The target was the ribosome assembly RNA-binding protein YhbY from Eubacteriales.

Target sequence: MINGKQRAMLRKMGNRLDPTIQIGKGGINENVINEARRELFDKELVKISVLRNVPESTKQISDEIARQTGAEVVQVIGRKFVLYKRNEEEPIIML

Starting binder sequence: SNRERIRELRRRIRSRRLPRRARRRLARILRMLKDGDFSDDEYVESFINSALEILAEADAAARQ

All structures and effects on binding described here were computed, and none was tested by experiment.

## Variant 1: position 37

The binder mutation p.Asp37Trp was predicted to be harmless. In the loop between helices 2 and 3, Asp37 had formed a salt bridge with target Arg16, whereas tryptophan lay against target Leu17. Binder Arg28 also lost its salt bridge to target Asp42. The hydrophobic contact may have offset these losses, but the starting sequence remained the working design.

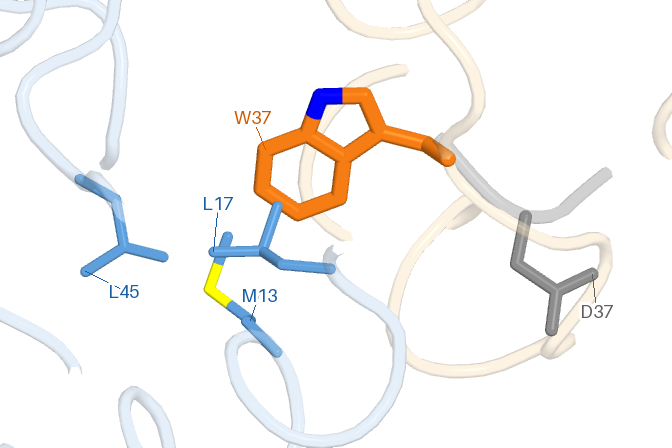
p.Asp37Trp near target Met13, Leu17 and Leu45 (blue), with the old side chain in gray, the new in orange, and the old binder superimposed on the new pose. The close-ups each come from a single predicted structure, whose polar contacts are dashed; some don't hold up in repeat predictions, and the text doesn't count them.

## Variant 2: positions 28, 37 and 50

With p.Arg28Lys/p.Asp37Asn/p.Ser50Ile, predicted binding was weaker. Binder Arg28 had paired with target Asp42 and Glu90, binder Asp37 with target Arg16, and binder Ser50 had hydrogen-bonded to the target backbone at Ile92 and Met94. The variant could not be placed reliably on the target, and no single mutation could be blamed. All were discarded.

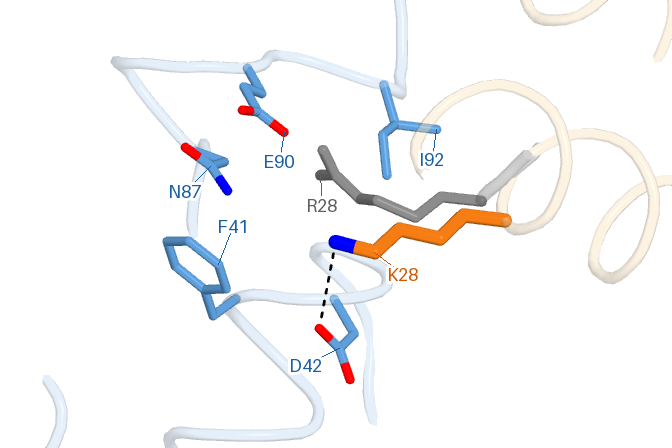
p.Arg28Lys among target Phe41, Asp42, Asn87, Glu90 and Ile92.

## Variant 3: position 50

In helix 3, p.Ser50Tyr left predicted binding about the same and was not kept. Tyrosine exchanged serine's hydrogen bonds for one to the backbone of target Pro91 and rested against target Ile92 and Met94. Further contacts made by binder Met32 and Asp35 brought no net advantage.

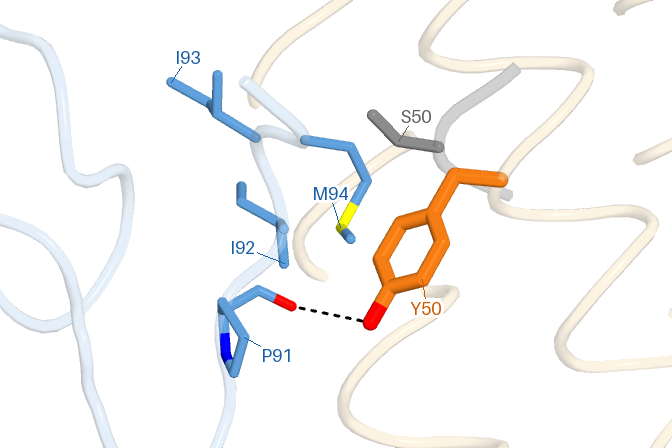
p.Ser50Tyr beside target Pro91 through Met94.

## Variant 4: position 25

The helix 2 mutation p.Arg25His was predicted to be harmless. Like arginine, histidine touched target Glu90 and Pro91 and hydrogen-bonded to the Pro91 backbone. It added a bond to the Glu90 backbone, while binder Arg24 and Arg28 lost salt bridges to target Glu90 and Asp42, respectively. Arg25 stayed.

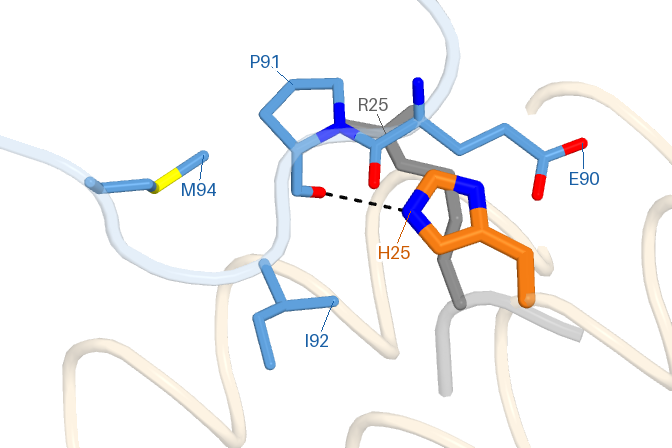
p.Arg25His beside target Glu90, Pro91, Ile92 and Met94.

## Variant 5: position 25

Predicted binding was essentially unchanged by p.Arg25Ile. Isoleucine touched only target Glu90, giving up the hydrogen bond to Pro91, while binder Met32 gained contacts with target Leu17 and Leu45. Position 25 apparently did not require a positive charge, although the working design kept its arginine.

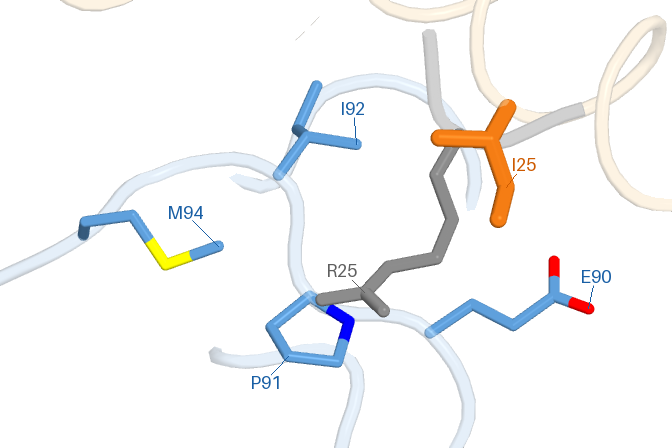
p.Arg25Ile beside target Glu90, Pro91, Ile92 and Met94.

## Variant 6: position 40

The loop mutation p.Asp40Glu was predicted to be harmless and was not adopted. Aspartate had formed a salt bridge with target Arg16, but the longer glutamate found no lasting partner. This suggested that the bridge contributed little.

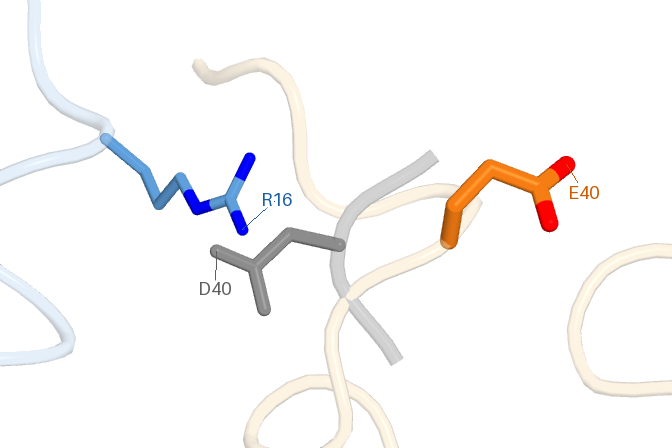
p.Asp40Glu near target Arg16.

## Variant 7: position 46

With p.Ser46Asp, the binder was expected to perform much as before. Serine, in helix 3, had only grazed target Met9 and Met13, and aspartate made fuller contact with Met9. A carboxylate probably gained little from that nonpolar neighbor, and Ser46 remained.

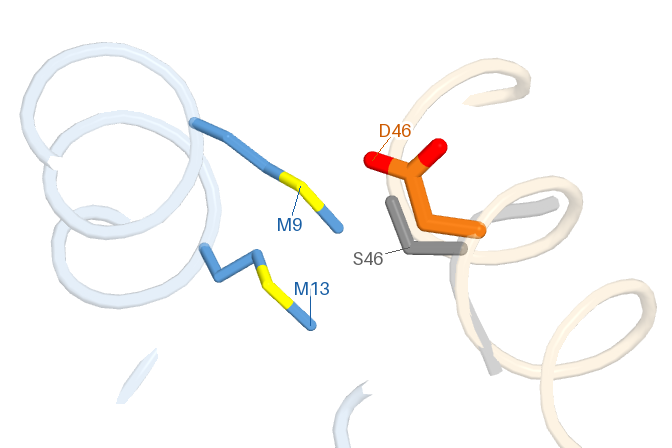
p.Ser46Asp near target Met9 and Met13.

## Variant 8: position 53

The mutation p.Glu53Ala was predicted to be harmless. Shortening this helix 3 side chain removed its contact with target Met94, and binder Ser50 also ceased to rest against that residue. These contacts seemed dispensable, but the mutation was not retained.

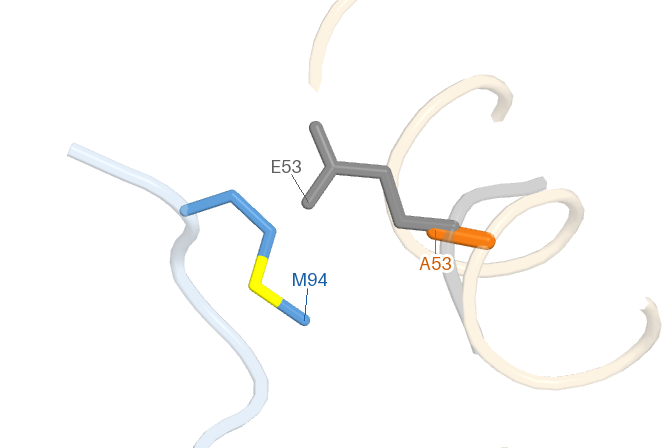
p.Glu53Ala near target Met94.

## Variant 9: position 42

After p.Glu42Met, predicted binding was about the same. The salt bridge from helix 3 to target Lys12 gave way to a glancing contact. Exposed ion pairs compete with water and often add little, which may have applied here. Glu42 stayed.

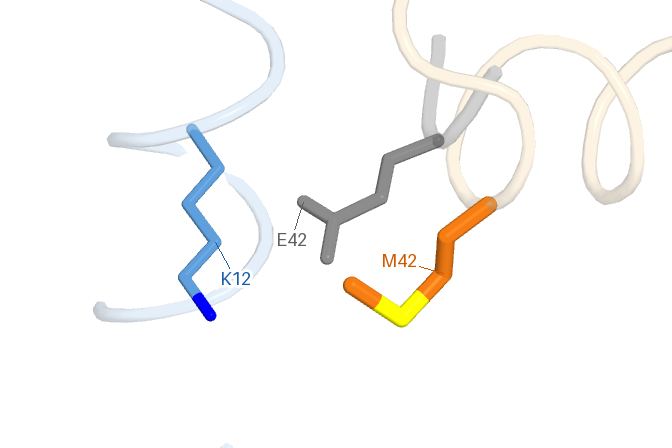
p.Glu42Met near target Lys12.

## Variant 10: position 40

The mutation p.Asp40Ser was predicted to be helpful and entered the working design. Serine gave up the salt bridge to target Arg16 but stayed against that residue, which glutamate had not done. A small, neutral side chain may have suited a loop in which binder Asp37 already supplied a negative charge for Arg16.

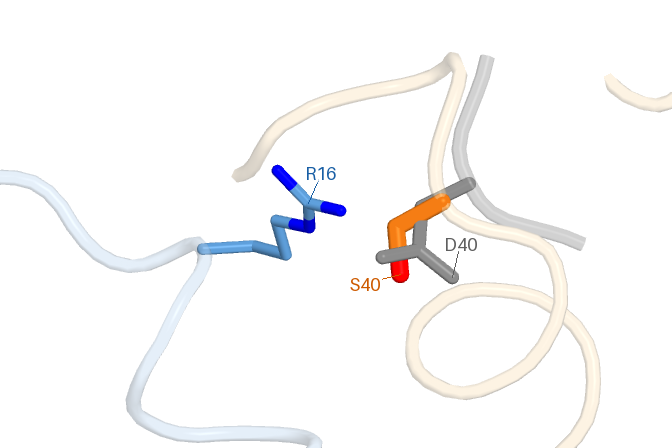
p.Asp40Ser near target Arg16.

## Variant 11: position 48

With p.Ile48Val, predicted binding was stronger, and valine was carried forward. Neither side chain at this helix 3 position made persistent contact with the target, and binder Asp35 lost a salt bridge to target Lys43. The contacts did not explain the gain.

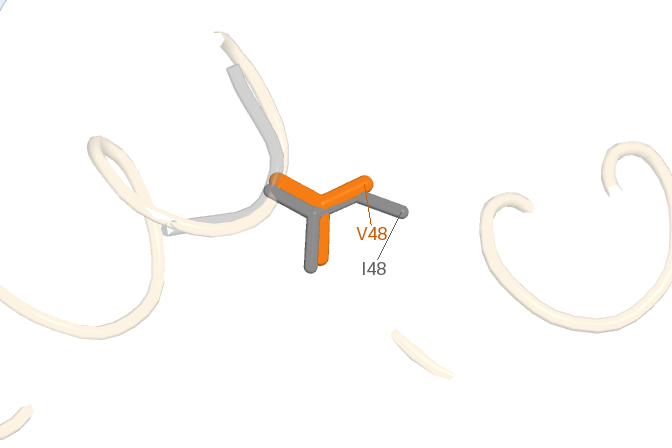
p.Ile48Val, with no target residue close enough to draw.

## Variant 12: position 32

The p.Met32Thr variant was expected to be a weaker binder and was dropped. Methionine had reached from helix 2 to lie against target Lys43, whereas threonine only brushed Lys43 and Ile92. The short, β-branched side chain probably filled the space less well, and the return of binder Asp35's salt bridge did not compensate.

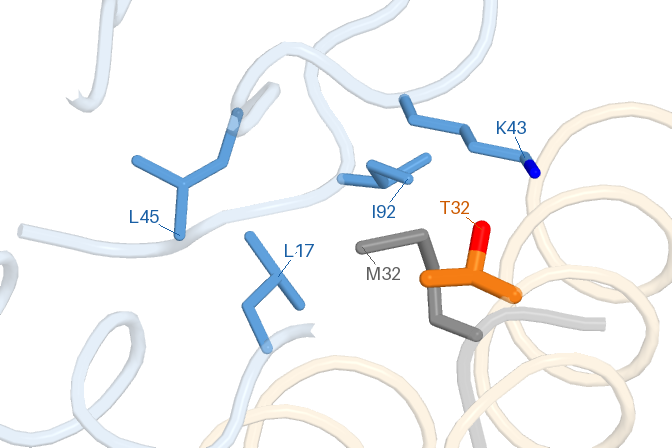
p.Met32Thr among target Leu17, Lys43, Leu45 and Ile92.

## Variant 13: position 24

The mutation p.Arg24Met was predicted to be very harmful. It removed a salt bridge from helix 2 to target Glu90. Binder Arg28 also lost its bridge to that glutamate, and binder Ser50 its hydrogen bond to target Met94. Although binder Arg21 paired with Glu90 instead, Arg24 appeared important for organizing this charged cluster and was retained.

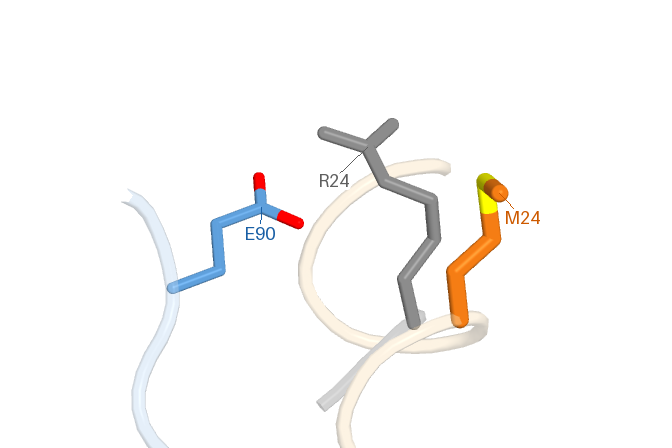
p.Arg24Met near target Glu90.

## Variant 14: position 20

After p.Arg20Pro, predicted binding was stronger, and proline joined the working design. Neither residue engaged the target steadily, so the contacts offered no explanation. Proline restricts the backbone and may have helped to fix the beginning of helix 2.

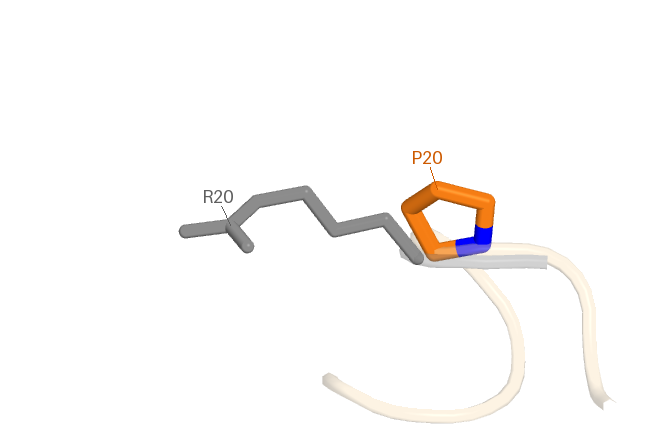
p.Arg20Pro, with no target residue within drawing range.

## Variant 15: position 29

With p.Ile29Met, predicted binding was much weaker, and the mutation was rejected. Both helix 2 side chains touched target Ile92, but binder Arg25 lost its packing against target Pro91, binder Arg28 its bridge to target Asp42, and binder Ser40 its packing against target Arg16. The longer, unbranched methionine may have shifted how the binder sat.

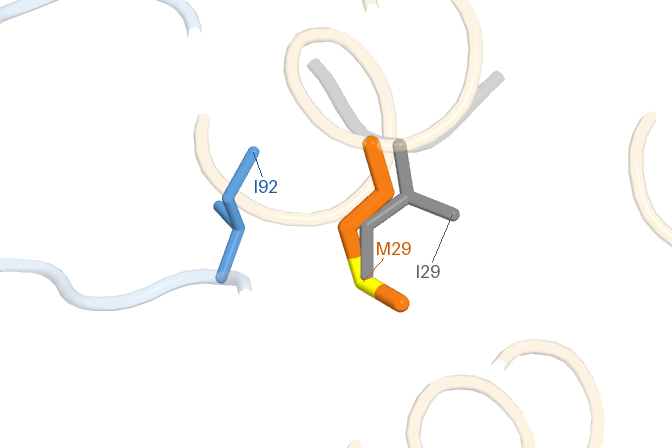
p.Ile29Met near target Ile92.

## Variant 16: position 50

The p.Ser50Phe variant was expected to be a stronger binder and became the working design. It traded a hydrogen bond to the backbone of target Ile92 for contacts with target Met9, Met13, Ile93 and Met94. Covering this hydrophobic patch probably explained the gain. Tyrosine, tested in an earlier background, had settled differently, perhaps because its hydroxyl needed a polar partner.

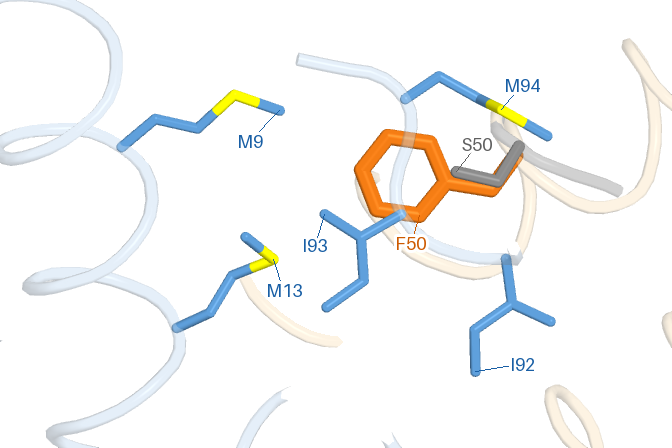
p.Ser50Phe among target Met9, Met13, Ile92, Ile93 and Met94.

## Variant 17: positions 29, 35 and 38

The combination p.Ile29Val/p.Asp35Ala/p.Phe38Gln was predicted to be helpful and was adopted whole. Valine preserved both β-branching and the contact with target Ile92. In helix 2, Ala35 formed a backbone-to-backbone hydrogen bond with target Asp18 in place of aspartate's salt bridge to target Lys43. Loop position 38 had no stable target contact before or after. The benefit could not be assigned to any one mutation.

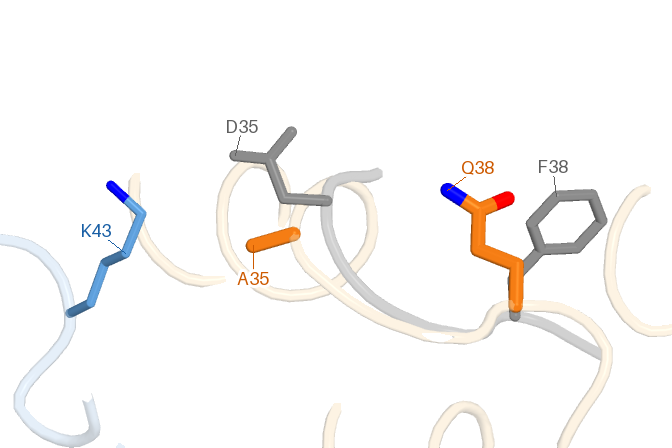
p.Asp35Ala/p.Phe38Gln shown with target Lys43.

## Variant 18: position 25

The mutation p.Arg25Glu made predicted binding much weaker and was discarded. Arginine had lain along target Glu90, Pro91 and Ile92, but glutamate yielded no trustworthy model of the complex. Because histidine and isoleucine had been tolerated earlier, repulsion from target Glu90 was a likelier cause than the loss of arginine alone.

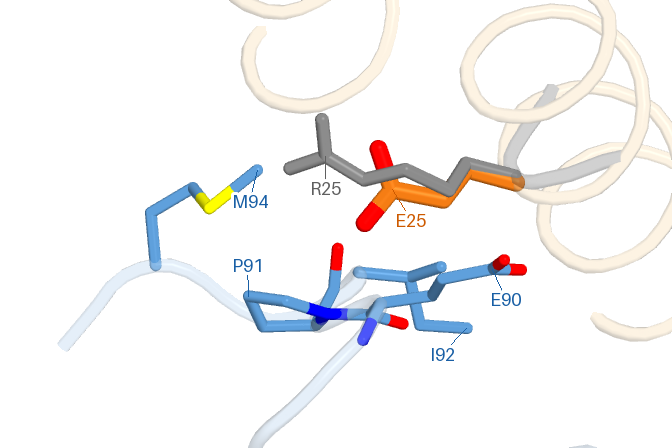
p.Arg25Glu superimposed on the earlier design's pose, beside target Glu90, Pro91, Ile92 and Met94.

## Variant 19: position 42

The mutation p.Glu42Tyr was predicted to be harmless. The ring lay against target Lys12 and Met13 in place of the Lys12 salt bridge, and binder Tyr43 regained contact with Met13. As with methionine, the exchange appeared even, and Glu42 was kept.

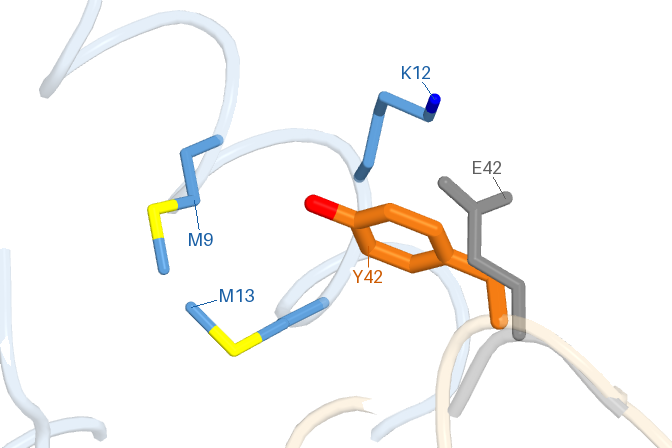
p.Glu42Tyr near target Met9, Lys12 and Met13.

## The resulting design

The best design carried p.Arg20Pro/p.Ile29Val/p.Asp35Ala/p.Phe38Gln/p.Asp40Ser/p.Ile48Val/p.Ser50Phe. Its interface was modeled with confidence, and it was expected to be a much stronger binder than the starting sequence.

Final binder sequence: SNRERIRELRRRIRSRRLPPRARRRLARVLRMLKAGDQSSDEYVESFVNFALEILAEADAAARQ

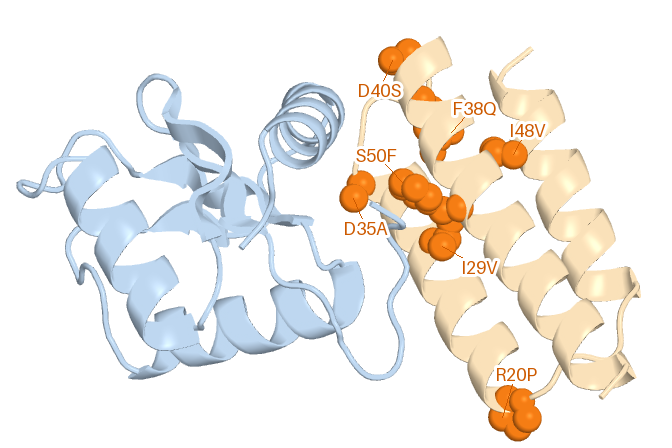
The final complex, with the target in pale blue, the binder in pale orange and the mutated side chains as orange spheres.

The predictions favored a positively charged helix 2 facing target Asp42 and Glu90, with arginines at binder positions 21, 24, 25, 28 and 31. The evidence was clearest for Arg24. Beside them, a compact β-branched residue at position 29 suited target Ile92, and the long Met32 suited target Lys43. In the binder loop, Asp37 and a small, neutral Ser40 met target Arg16. In helix 3, a nonpolar aromatic ring at position 50, flanked by Phe47 and Ile54, covered target Met9, Met13, Ile93 and Met94.

The changes to avoid, by the same predictions, were a negative charge at binder position 25, loss of Arg24, methionine at 29, threonine at 32, and the combination p.Arg28Lys/p.Asp37Asn/p.Ser50Ile. By contrast, the salt bridges from binder positions 37, 40 and 42 could each be given up without weakening predicted binding.